Scientist: What kind of surface does this nanobody cover on its target, a peptidoglycan endopeptidase from Pseudomonadaceae?

Colleague: It covers a helix near the start of the chain, together with neighbouring strands and loops, where hydrophobic side chains lie among charged ones. The structures, and every gain, loss or lack of change in binding, are estimated by computation rather than measured.

Scientist: The target sequence is: MIDRAMNALGTPYRWGGSSPRHGFDCSGLVQYAFKTQDDLELPRTSRALSRVDAPSVKRSELQPGDLLFFRIRSRSVDHVAIYIGEGRFIHAPRRGTTVRIDRLNDAYWQRHFQLAKRVVSEA

The starting nanobody is: QWQLVESGGGLVQAGGSLRLSCTASGFTLPISLMGWYRQTAGNEREWVAFIFDTGFIMYADSVKGRFTISRDNAKNTVYLQMNSLKPEDTAVYYCAAEESGGPGFSWGQGTPVTVSS

The predicted pose of the binder on its target:
């Protein structure tokens, strides 16, 4: 899944998008990255993803592939990203941007961070 | 504005090795990320490896254990040592870099690599 997320870097944000050709929104990138996980069906929205029956992950125990959930403009989860290691994550932030890598320790992202989940078992 | 210049591509037999290099010049901000992508005709670009300014390294699963990325910060140069090459590694290899706080990636012109069986 990390390889597929990295393939998407620089692709324009598009609401409702889940492919390199059409662009990505935040949860569309997650759908694309995890598409090769045969035993995994993930919901399409960031809020539904935050509610899947999967282990919550402590910030100190994050591993590449963990999902990070944020509340940007709402009192409920409205954004999701994929952790890639070393405090960094890849995501499709918003209209007018591209898929990019940001840091969880940046004040903006730290302030909006809610929880993390591990949806993929170790193979 | 700023340029990425790749070199080191060519023709090699399967099991062989090549070393790619890419030098960045003309940038105005620190380069936070350098790395490599590859592309075959009719397909989308495939990520290969990244190295961050902190020394953090990531590899695509298909190249782990065979490719080694390294970086010379004094020369703003990234290297990709490709060992145990397979015909599936045949592609045009593109250098990529991102300036710290910049708007996105810059890409090189590409250097072709052909691995014959």

Numbering runs sequentially along each chain, with no antibody scheme. What happens with p.Phe56His in the binder's CDR2?

Colleague: Phe56 rests against target Gly85 and Glu86. With histidine there, predicted binding is essentially unchanged, so the parent sequence, meaning the best design so far, stays as it is. His56 still lies against Glu86, which suggests that a smaller, more polar ring can do much the same job.

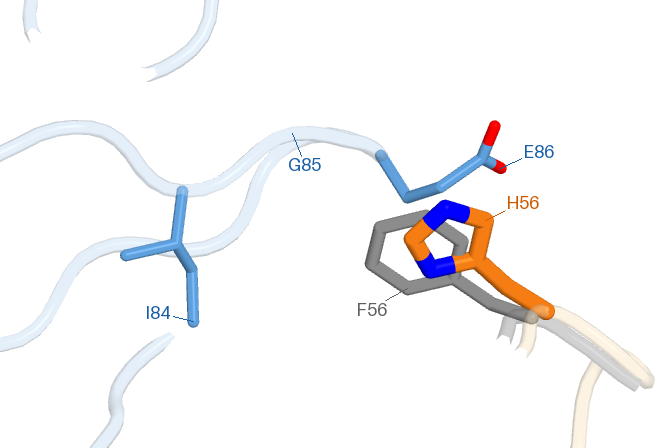
The p.Phe56His mutation beside target Ile84, Gly85 and Glu86, with the old side chain gray, the new one orange and target residues blue. These views use one predicted model apiece and draw its polar contacts as dashes; only those that persist from model to model count as bonds in the text.

Scientist: And if p.Phe56His is combined with p.Asp53Lys?

Colleague: Asp53, also in CDR2, forms a salt bridge with target Arg88, while Phe56 covers target Gly85 and Glu86. This mutant has weaker predicted binding. His56 hydrogen-bonds to Glu86, but Lys53 finds no lasting partner, and binder Met58 loses target Met6. Since histidine alone is tolerated, the likely cause is the charge reversal near Arg88.

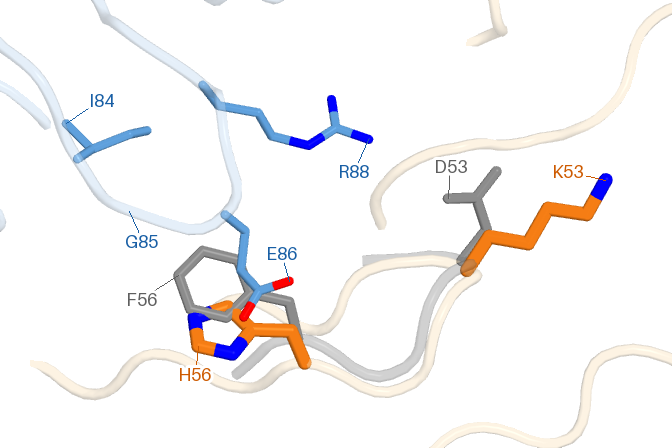
The p.Asp53Lys and p.Phe56His mutations with target Ile84, Gly85, Glu86 and Arg88.

Scientist: What about p.Phe52Glu with p.Met58Lys, both in CDR2?

Colleague: Phe52 lies against target Arg88 and Ile101, and Met58 against target Met6 and Ile84. Predicted binding is much weaker. The mutant cannot be placed reliably on the target, so its contacts are unknown. Burying charges against hydrophobic side chains is probably costly, though neither mutation can be singled out.

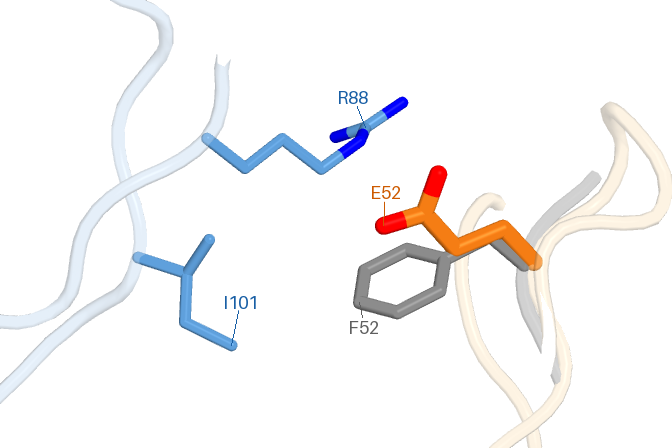
The p.Phe52Glu mutation, overlaid on the parent's pose, near target Arg88 and Ile101.

Scientist: How does p.Tyr59Glu fare?

Colleague: Tyr59, further along CDR2, has no persistent contact with the target. Predicted binding stays about level, and the mutation is not kept. Glu59 only grazes target Asp3, and binder Thr54 gains a hydrogen bond to target Glu86. Position 59 seems peripheral to the interface.

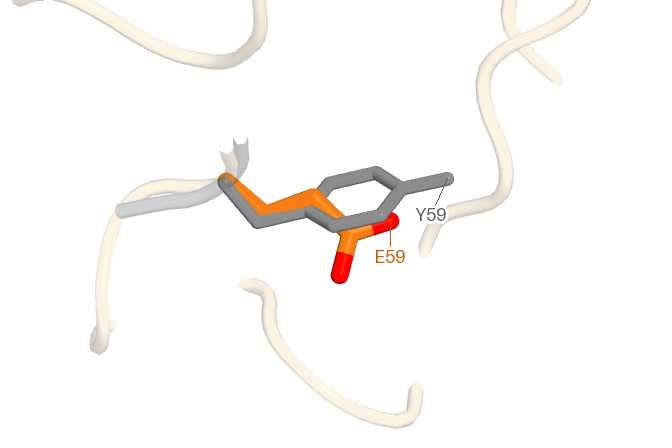
The p.Tyr59Glu mutation, with no target residue near enough to be drawn.

Scientist: What if p.Phe50Arg is paired with p.Phe56Ser?

Colleague: In CDR2, Phe50 sits on target Met6 and Leu9, and Phe56 on target Gly85 and Glu86. The pair of mutations makes predicted binding far weaker, and no dependable arrangement of the complex emerges. Arginine plausibly suits the hydrophobic Met6 and Leu9 patch poorly, while serine gives up a ring's packing surface. Either or both could be responsible.

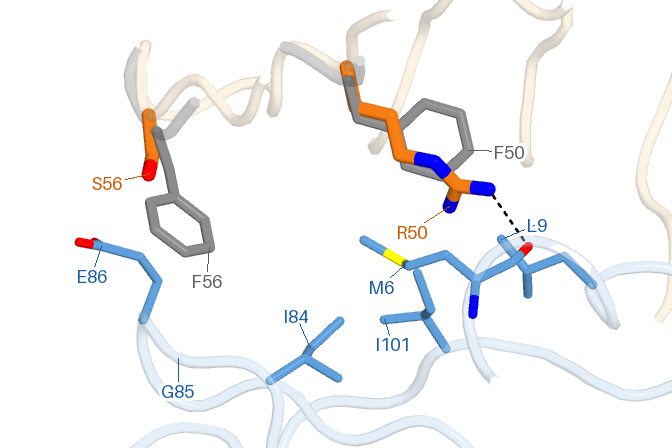
The p.Phe50Arg and p.Phe56Ser mutations with target residues including Met6, Leu9, Gly85 and Glu86.

Scientist: What does p.Phe52Arg do alone?

Colleague: It replaces the ring that contacts target Arg88 and Ile101. Binding is predicted to be much weaker, with the binder's placement uncertain. A reasonable inference is that a positive charge is unwelcome beside Arg88, especially when it also costs hydrophobic packing.

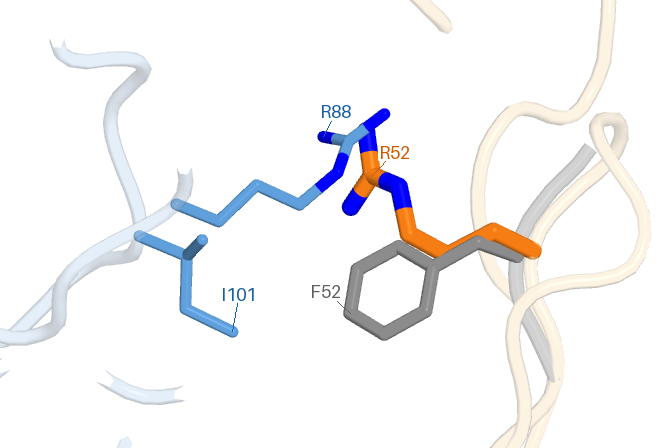
The p.Phe52Arg mutation, overlaid on the parent's pose, beside target Arg88 and Ile101.

Scientist: And the opposite charge, p.Phe52Asp?

Colleague: The same ring leaves target Arg88 and Ile101. Predicted binding hardly moves, and the parent sequence stands. Asp52 makes a salt bridge with Arg88, binder Thr54 hydrogen-bonds to that arginine too, and the binder's Gly102 backbone bonds to target Arg100. These gains may offset the missing ring and the packing that binder Phe50 and Met58 lose on target Leu9 and Met6, respectively.

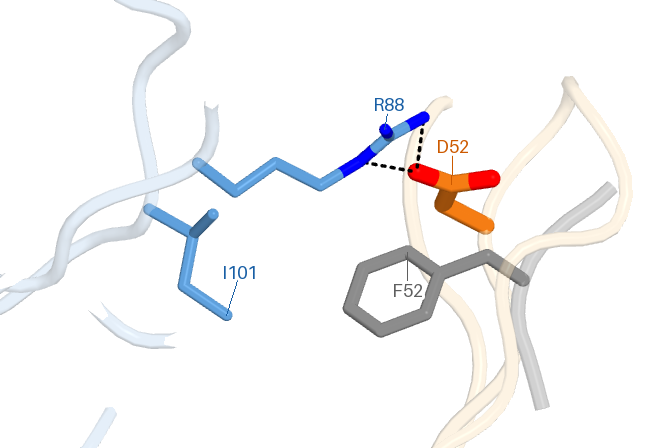
The p.Phe52Asp mutation with target Arg88 and Ile101.

Scientist: What comes of p.Phe52Val plus p.Phe56Asn?

Colleague: These remove the ring on target Arg88 and Ile101 and the ring on target Gly85 and Glu86. The result is weaker predicted binding. Asn56 hydrogen-bonds to Glu86, but Val52 only brushes Glu86 and Arg88, and binder Met58 comes away from target Met6 and Ile84. New contacts elsewhere apparently cannot repay the lost packing.

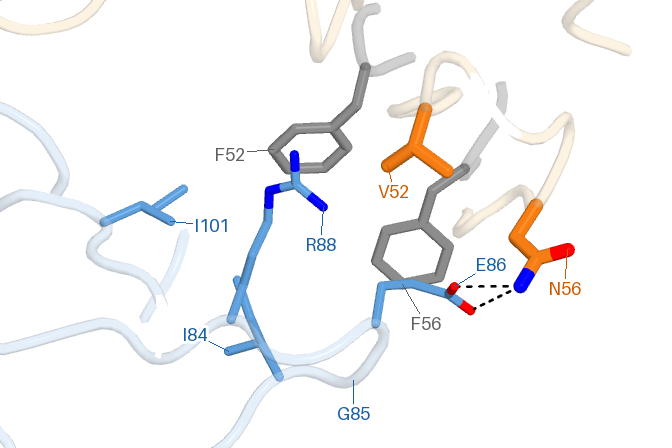
The p.Phe52Val and p.Phe56Asn mutations among target Ile84, Gly85, Glu86, Arg88 and Ile101.

Scientist: In CDR3, what about p.Phe105Leu?

Colleague: Phe105 packs against target Leu9. Predicted binding is stronger with leucine, and this mutant becomes the parent sequence. Leu105 touches the same residue, so the contacts do not explain the gain. A branched aliphatic side chain may simply fit there more comfortably.

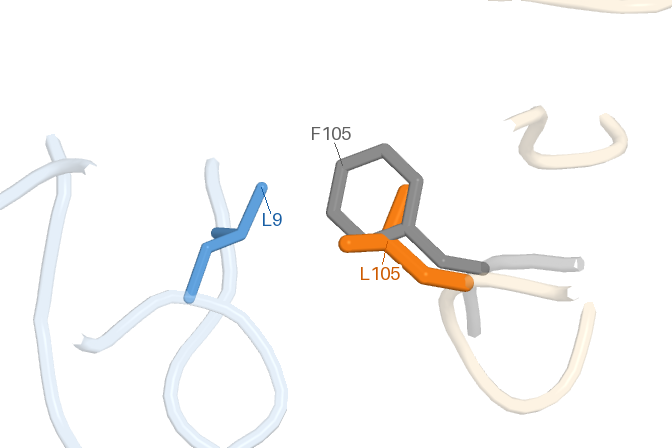
The p.Phe105Leu mutation next to target Leu9.

Scientist: How about p.Thr28Pro together with p.Phe56Trp?

Colleague: Thr28 in CDR1 has no stable target contact, and Phe56 lies on target Gly85 and Glu86. The mutant shows stronger predicted binding, so both mutations are carried forward. Trp56 keeps those contacts and extends to target Ile84 and Arg88. Binder Leu33 and Glu98 gain packing on target Ile101 and Arg100, respectively, and binder Trp47 replaces Asp61 in hydrogen-bonding to target Asp3. The broader ring is a plausible cause, but Pro28, though still off the interface, could affect loop shape.

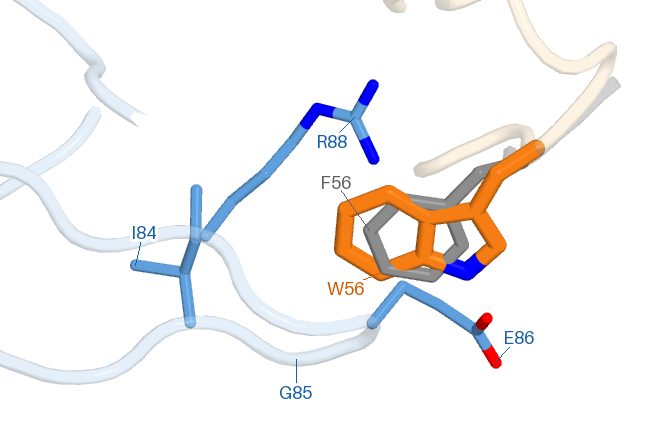
The p.Phe56Trp mutation with target Ile84, Gly85, Glu86 and Arg88.

Scientist: What follows from p.Phe52Glu with p.Gly104Ala?

Colleague: Phe52 contacts target Arg88 and Ile101, while Gly104 in CDR3 skims target Thr98 and Arg100. Predicted binding comes out weaker. Glu52 forms salt bridges with target Arg88 and Arg103, and Ala104 just reaches Thr98. Binder Asp53 switches from Arg88 to Arg103, while binder Leu33 and Trp56 lose target Ile101 and Gly85. The new charge pairs seem to come at the expense of existing contacts, although the alanine may contribute.

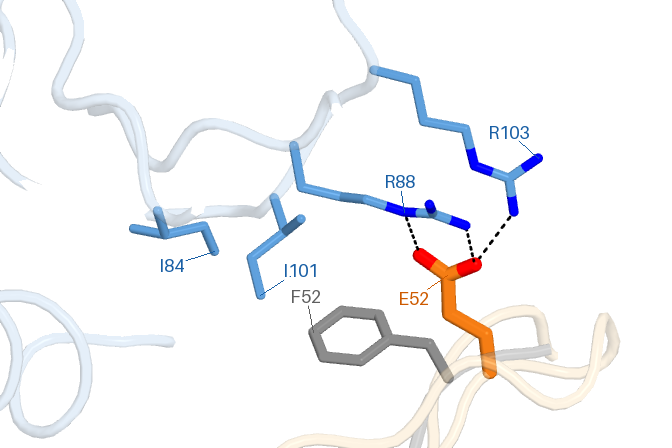
The p.Phe52Glu mutation with target Ile84, Arg88, Ile101 and Arg103.

Scientist: And p.Asp53Leu by itself?

Colleague: Asp53 holds the salt bridge to target Arg88. Without it, predicted binding is far weaker. Leu53 makes no lasting contact, and binder Glu98 also loses its salt bridge with target Arg100. Leucine resembles aspartate in shape, so this result, like the lysine mutant, suggests that the negative charge matters.

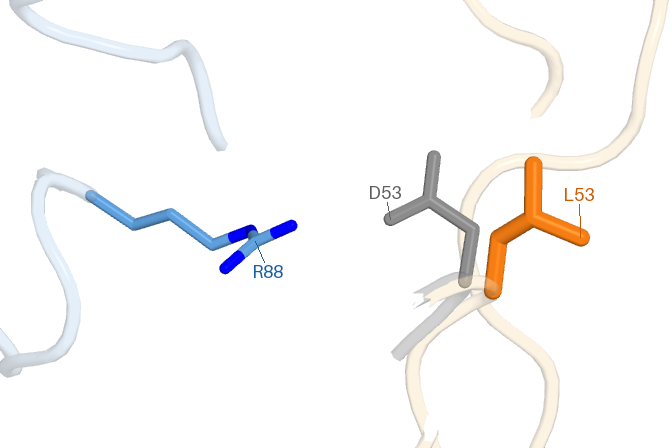
The p.Asp53Leu mutation beside target Arg88.

Scientist: What is the effect of p.Phe50Ile with p.Gly101Ala?

Colleague: Phe50 rests on target Met6 and Leu9, and Gly101 in CDR3 lightly touches target Arg100. Together the mutations give stronger predicted binding, and both enter the parent sequence. Ile50 only grazes Met6, and Ala101 only grazes Arg100. The gains appear elsewhere: the binder's framework Tyr37 packs against Leu9, and the backbones of binder Ser100 and Pro103 hydrogen-bond to target Arg100 and Thr98. Less bulk at 50 may let the binder settle, or alanine may steady CDR3; the two effects cannot be separated here.

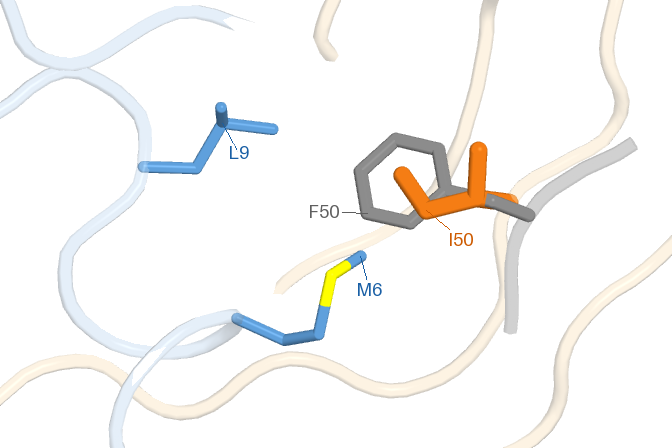
The p.Phe50Ile mutation with target Met6 and Leu9.

Scientist: What if CDR3 takes p.Glu98Arg and p.Ser100Asp?

Colleague: Glu98 packs against target Arg100, forms a salt bridge with it and hydrogen-bonds to the backbone of target Ile101. The binder's Ser100 backbone also bonds to Arg100. Here predicted binding is weaker. Arg98 keeps the packing and the Ile101 bond but brings positive charge next to Arg100. Asp100 pairs with target Arg103, yet binder Glu99 and Gly102 lose their backbone bonds to Arg100. Repulsion may be loosening the loop.

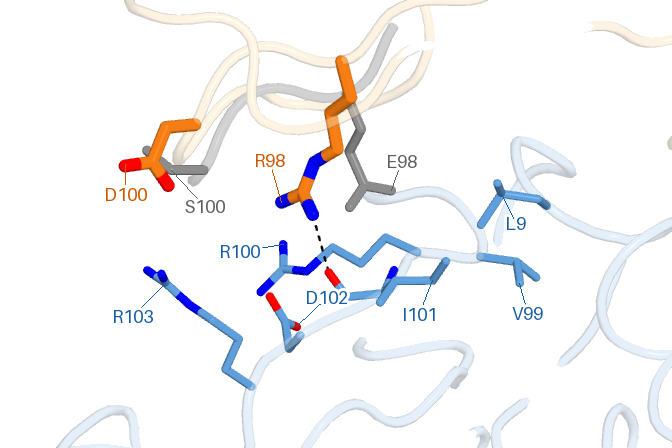
The p.Glu98Arg and p.Ser100Asp mutations with target residues including Arg100, Ile101, Asp102 and Arg103.

Scientist: How does p.Phe52Thr with p.Gly102Ser compare with the parent sequence?

Colleague: Phe52 covers target Arg88 and Ile101, and the backbone of Gly102 in CDR3 bonds to target Arg100. Predicted binding becomes much weaker. Thr52 still meets Arg88 but not Ile101, Ser102 has no steady partner, and binder Asp53 loses its salt bridge. Both loops appear disturbed, so either mutation may be at fault.

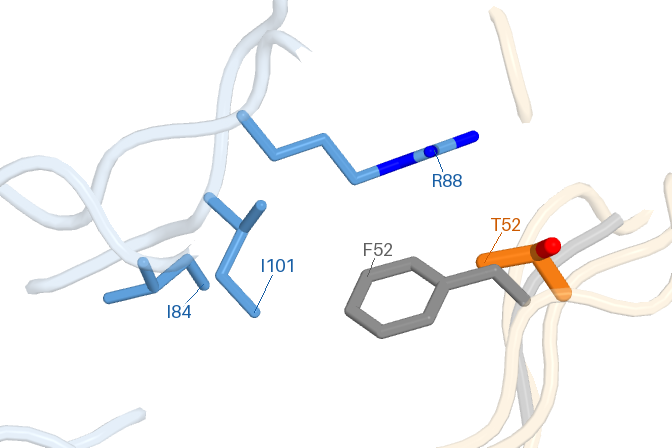
The p.Phe52Thr mutation with target Ile84, Arg88 and Ile101.

Scientist: What happens when p.Glu98Arg comes with p.Ala101Gly?

Colleague: Glu98 starts out paired with target Arg100, which binder Ala101 just brushes. This mutant is weaker in predicted binding. Arg98 finds a salt bridge with target Asp102 but remains close to Arg100, and Gly101 has no regular contact. Binder Glu99 and Ser100 lose their backbone bonds to Arg100. Both Arg98 mutants fit the idea of charge repulsion, though neither isolates it.

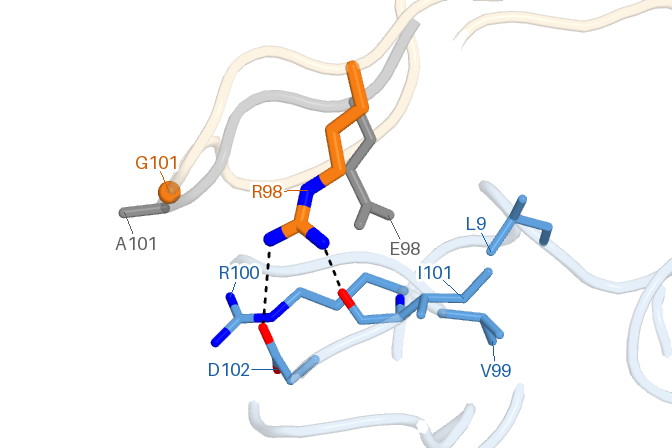
The p.Glu98Arg and p.Ala101Gly mutations with target residues including Arg100, Ile101 and Asp102.

Scientist: What about p.Phe52Ser and p.Gly104Ser?

Colleague: Phe52 lies on target Arg88 and Ile101, and Gly104 skims target Thr98 and Arg100. Far weaker binding is predicted. Ser52 scarcely reaches Arg88, Ser104 grazes Thr98, and binder Asp53 again loses its salt bridge. The ring may help hold that pair in place, though the glycine change could matter too.

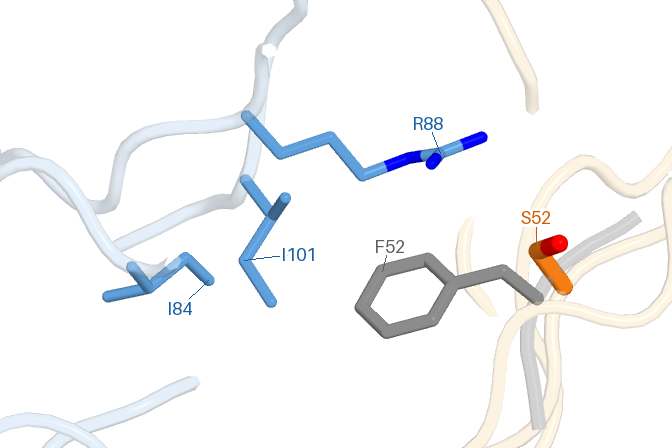
The p.Phe52Ser mutation with target Ile84, Arg88 and Ile101.

Scientist: And p.Phe52Glu with p.Pro103Asp?

Colleague: Phe52 has those same contacts, and Pro103 in CDR3 bonds backbone to backbone with target Thr98. Predicted binding is weaker. Glu52 pairs with target Arg88 and Arg103 while binder Asp53 loses Arg88, and binder Asp103 merely brushes Thr98. Glutamate may compete with Asp53, and losing proline may relax the loop.

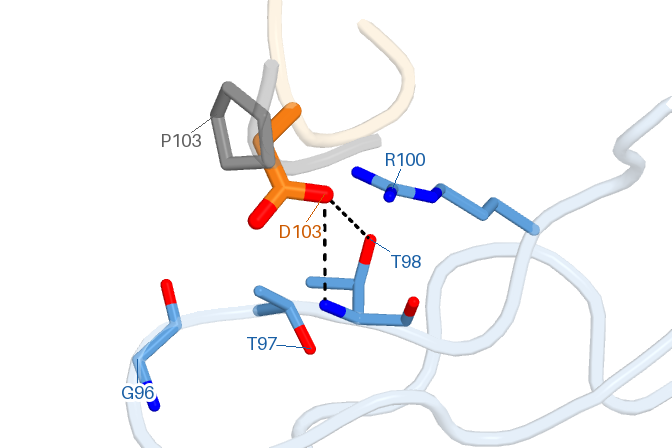
The p.Pro103Asp mutation with target Gly96, Thr97, Thr98 and Arg100.

Scientist: Which design ranks highest overall?

Colleague: The one carrying p.Thr28Pro, p.Phe50Ile, p.Phe56Trp, p.Gly101Ala and p.Phe105Leu. Its predicted binding is much stronger than the starting nanobody's, and its interface is modelled with confidence. Its sequence is: QWQLVESGGGLVQAGGSLRLSCTASGFPLPISLMGWYRQTAGNEREWVAIIFDTGWIMYADSVKGRFTISRDNAKNTVYLQMNSLKPEDTAVYYCAAEESAGPGLSWGQGTPVTVSS

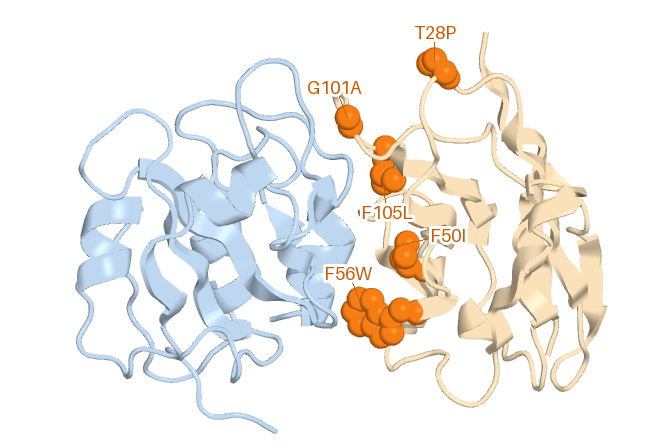
The whole final complex, with the target pale blue, the binder pale orange and side chains that differ from the start as orange spheres.

Scientist: So what does this target want from a binder?

Colleague: The predictions favor acidic partners for its arginines: binder Asp53 for target Arg88, and binder Glu98 for target Arg100. Around them they favor hydrophobic packing, with binder Phe52 on target Arg88 and Ile101, and a broad ring at 56 over target Ile84 to Glu86. Binder Tyr37, Trp47, Met58 and Leu105 cover the target's Met6 and Leu9 patch, while the CDR3 backbone bonds to target Thr98 and Arg100.

They disfavor positive charge at binder positions 52 and 53, and probably at 98 and at 50 and 58 over the hydrophobic patch. Aspartate is tolerated at 52, but mutants with glutamate or a small neutral residue there all fare worse, always alongside another mutation. Above all, the predictions argue against buying a new salt bridge with existing packing or backbone hydrogen bonds.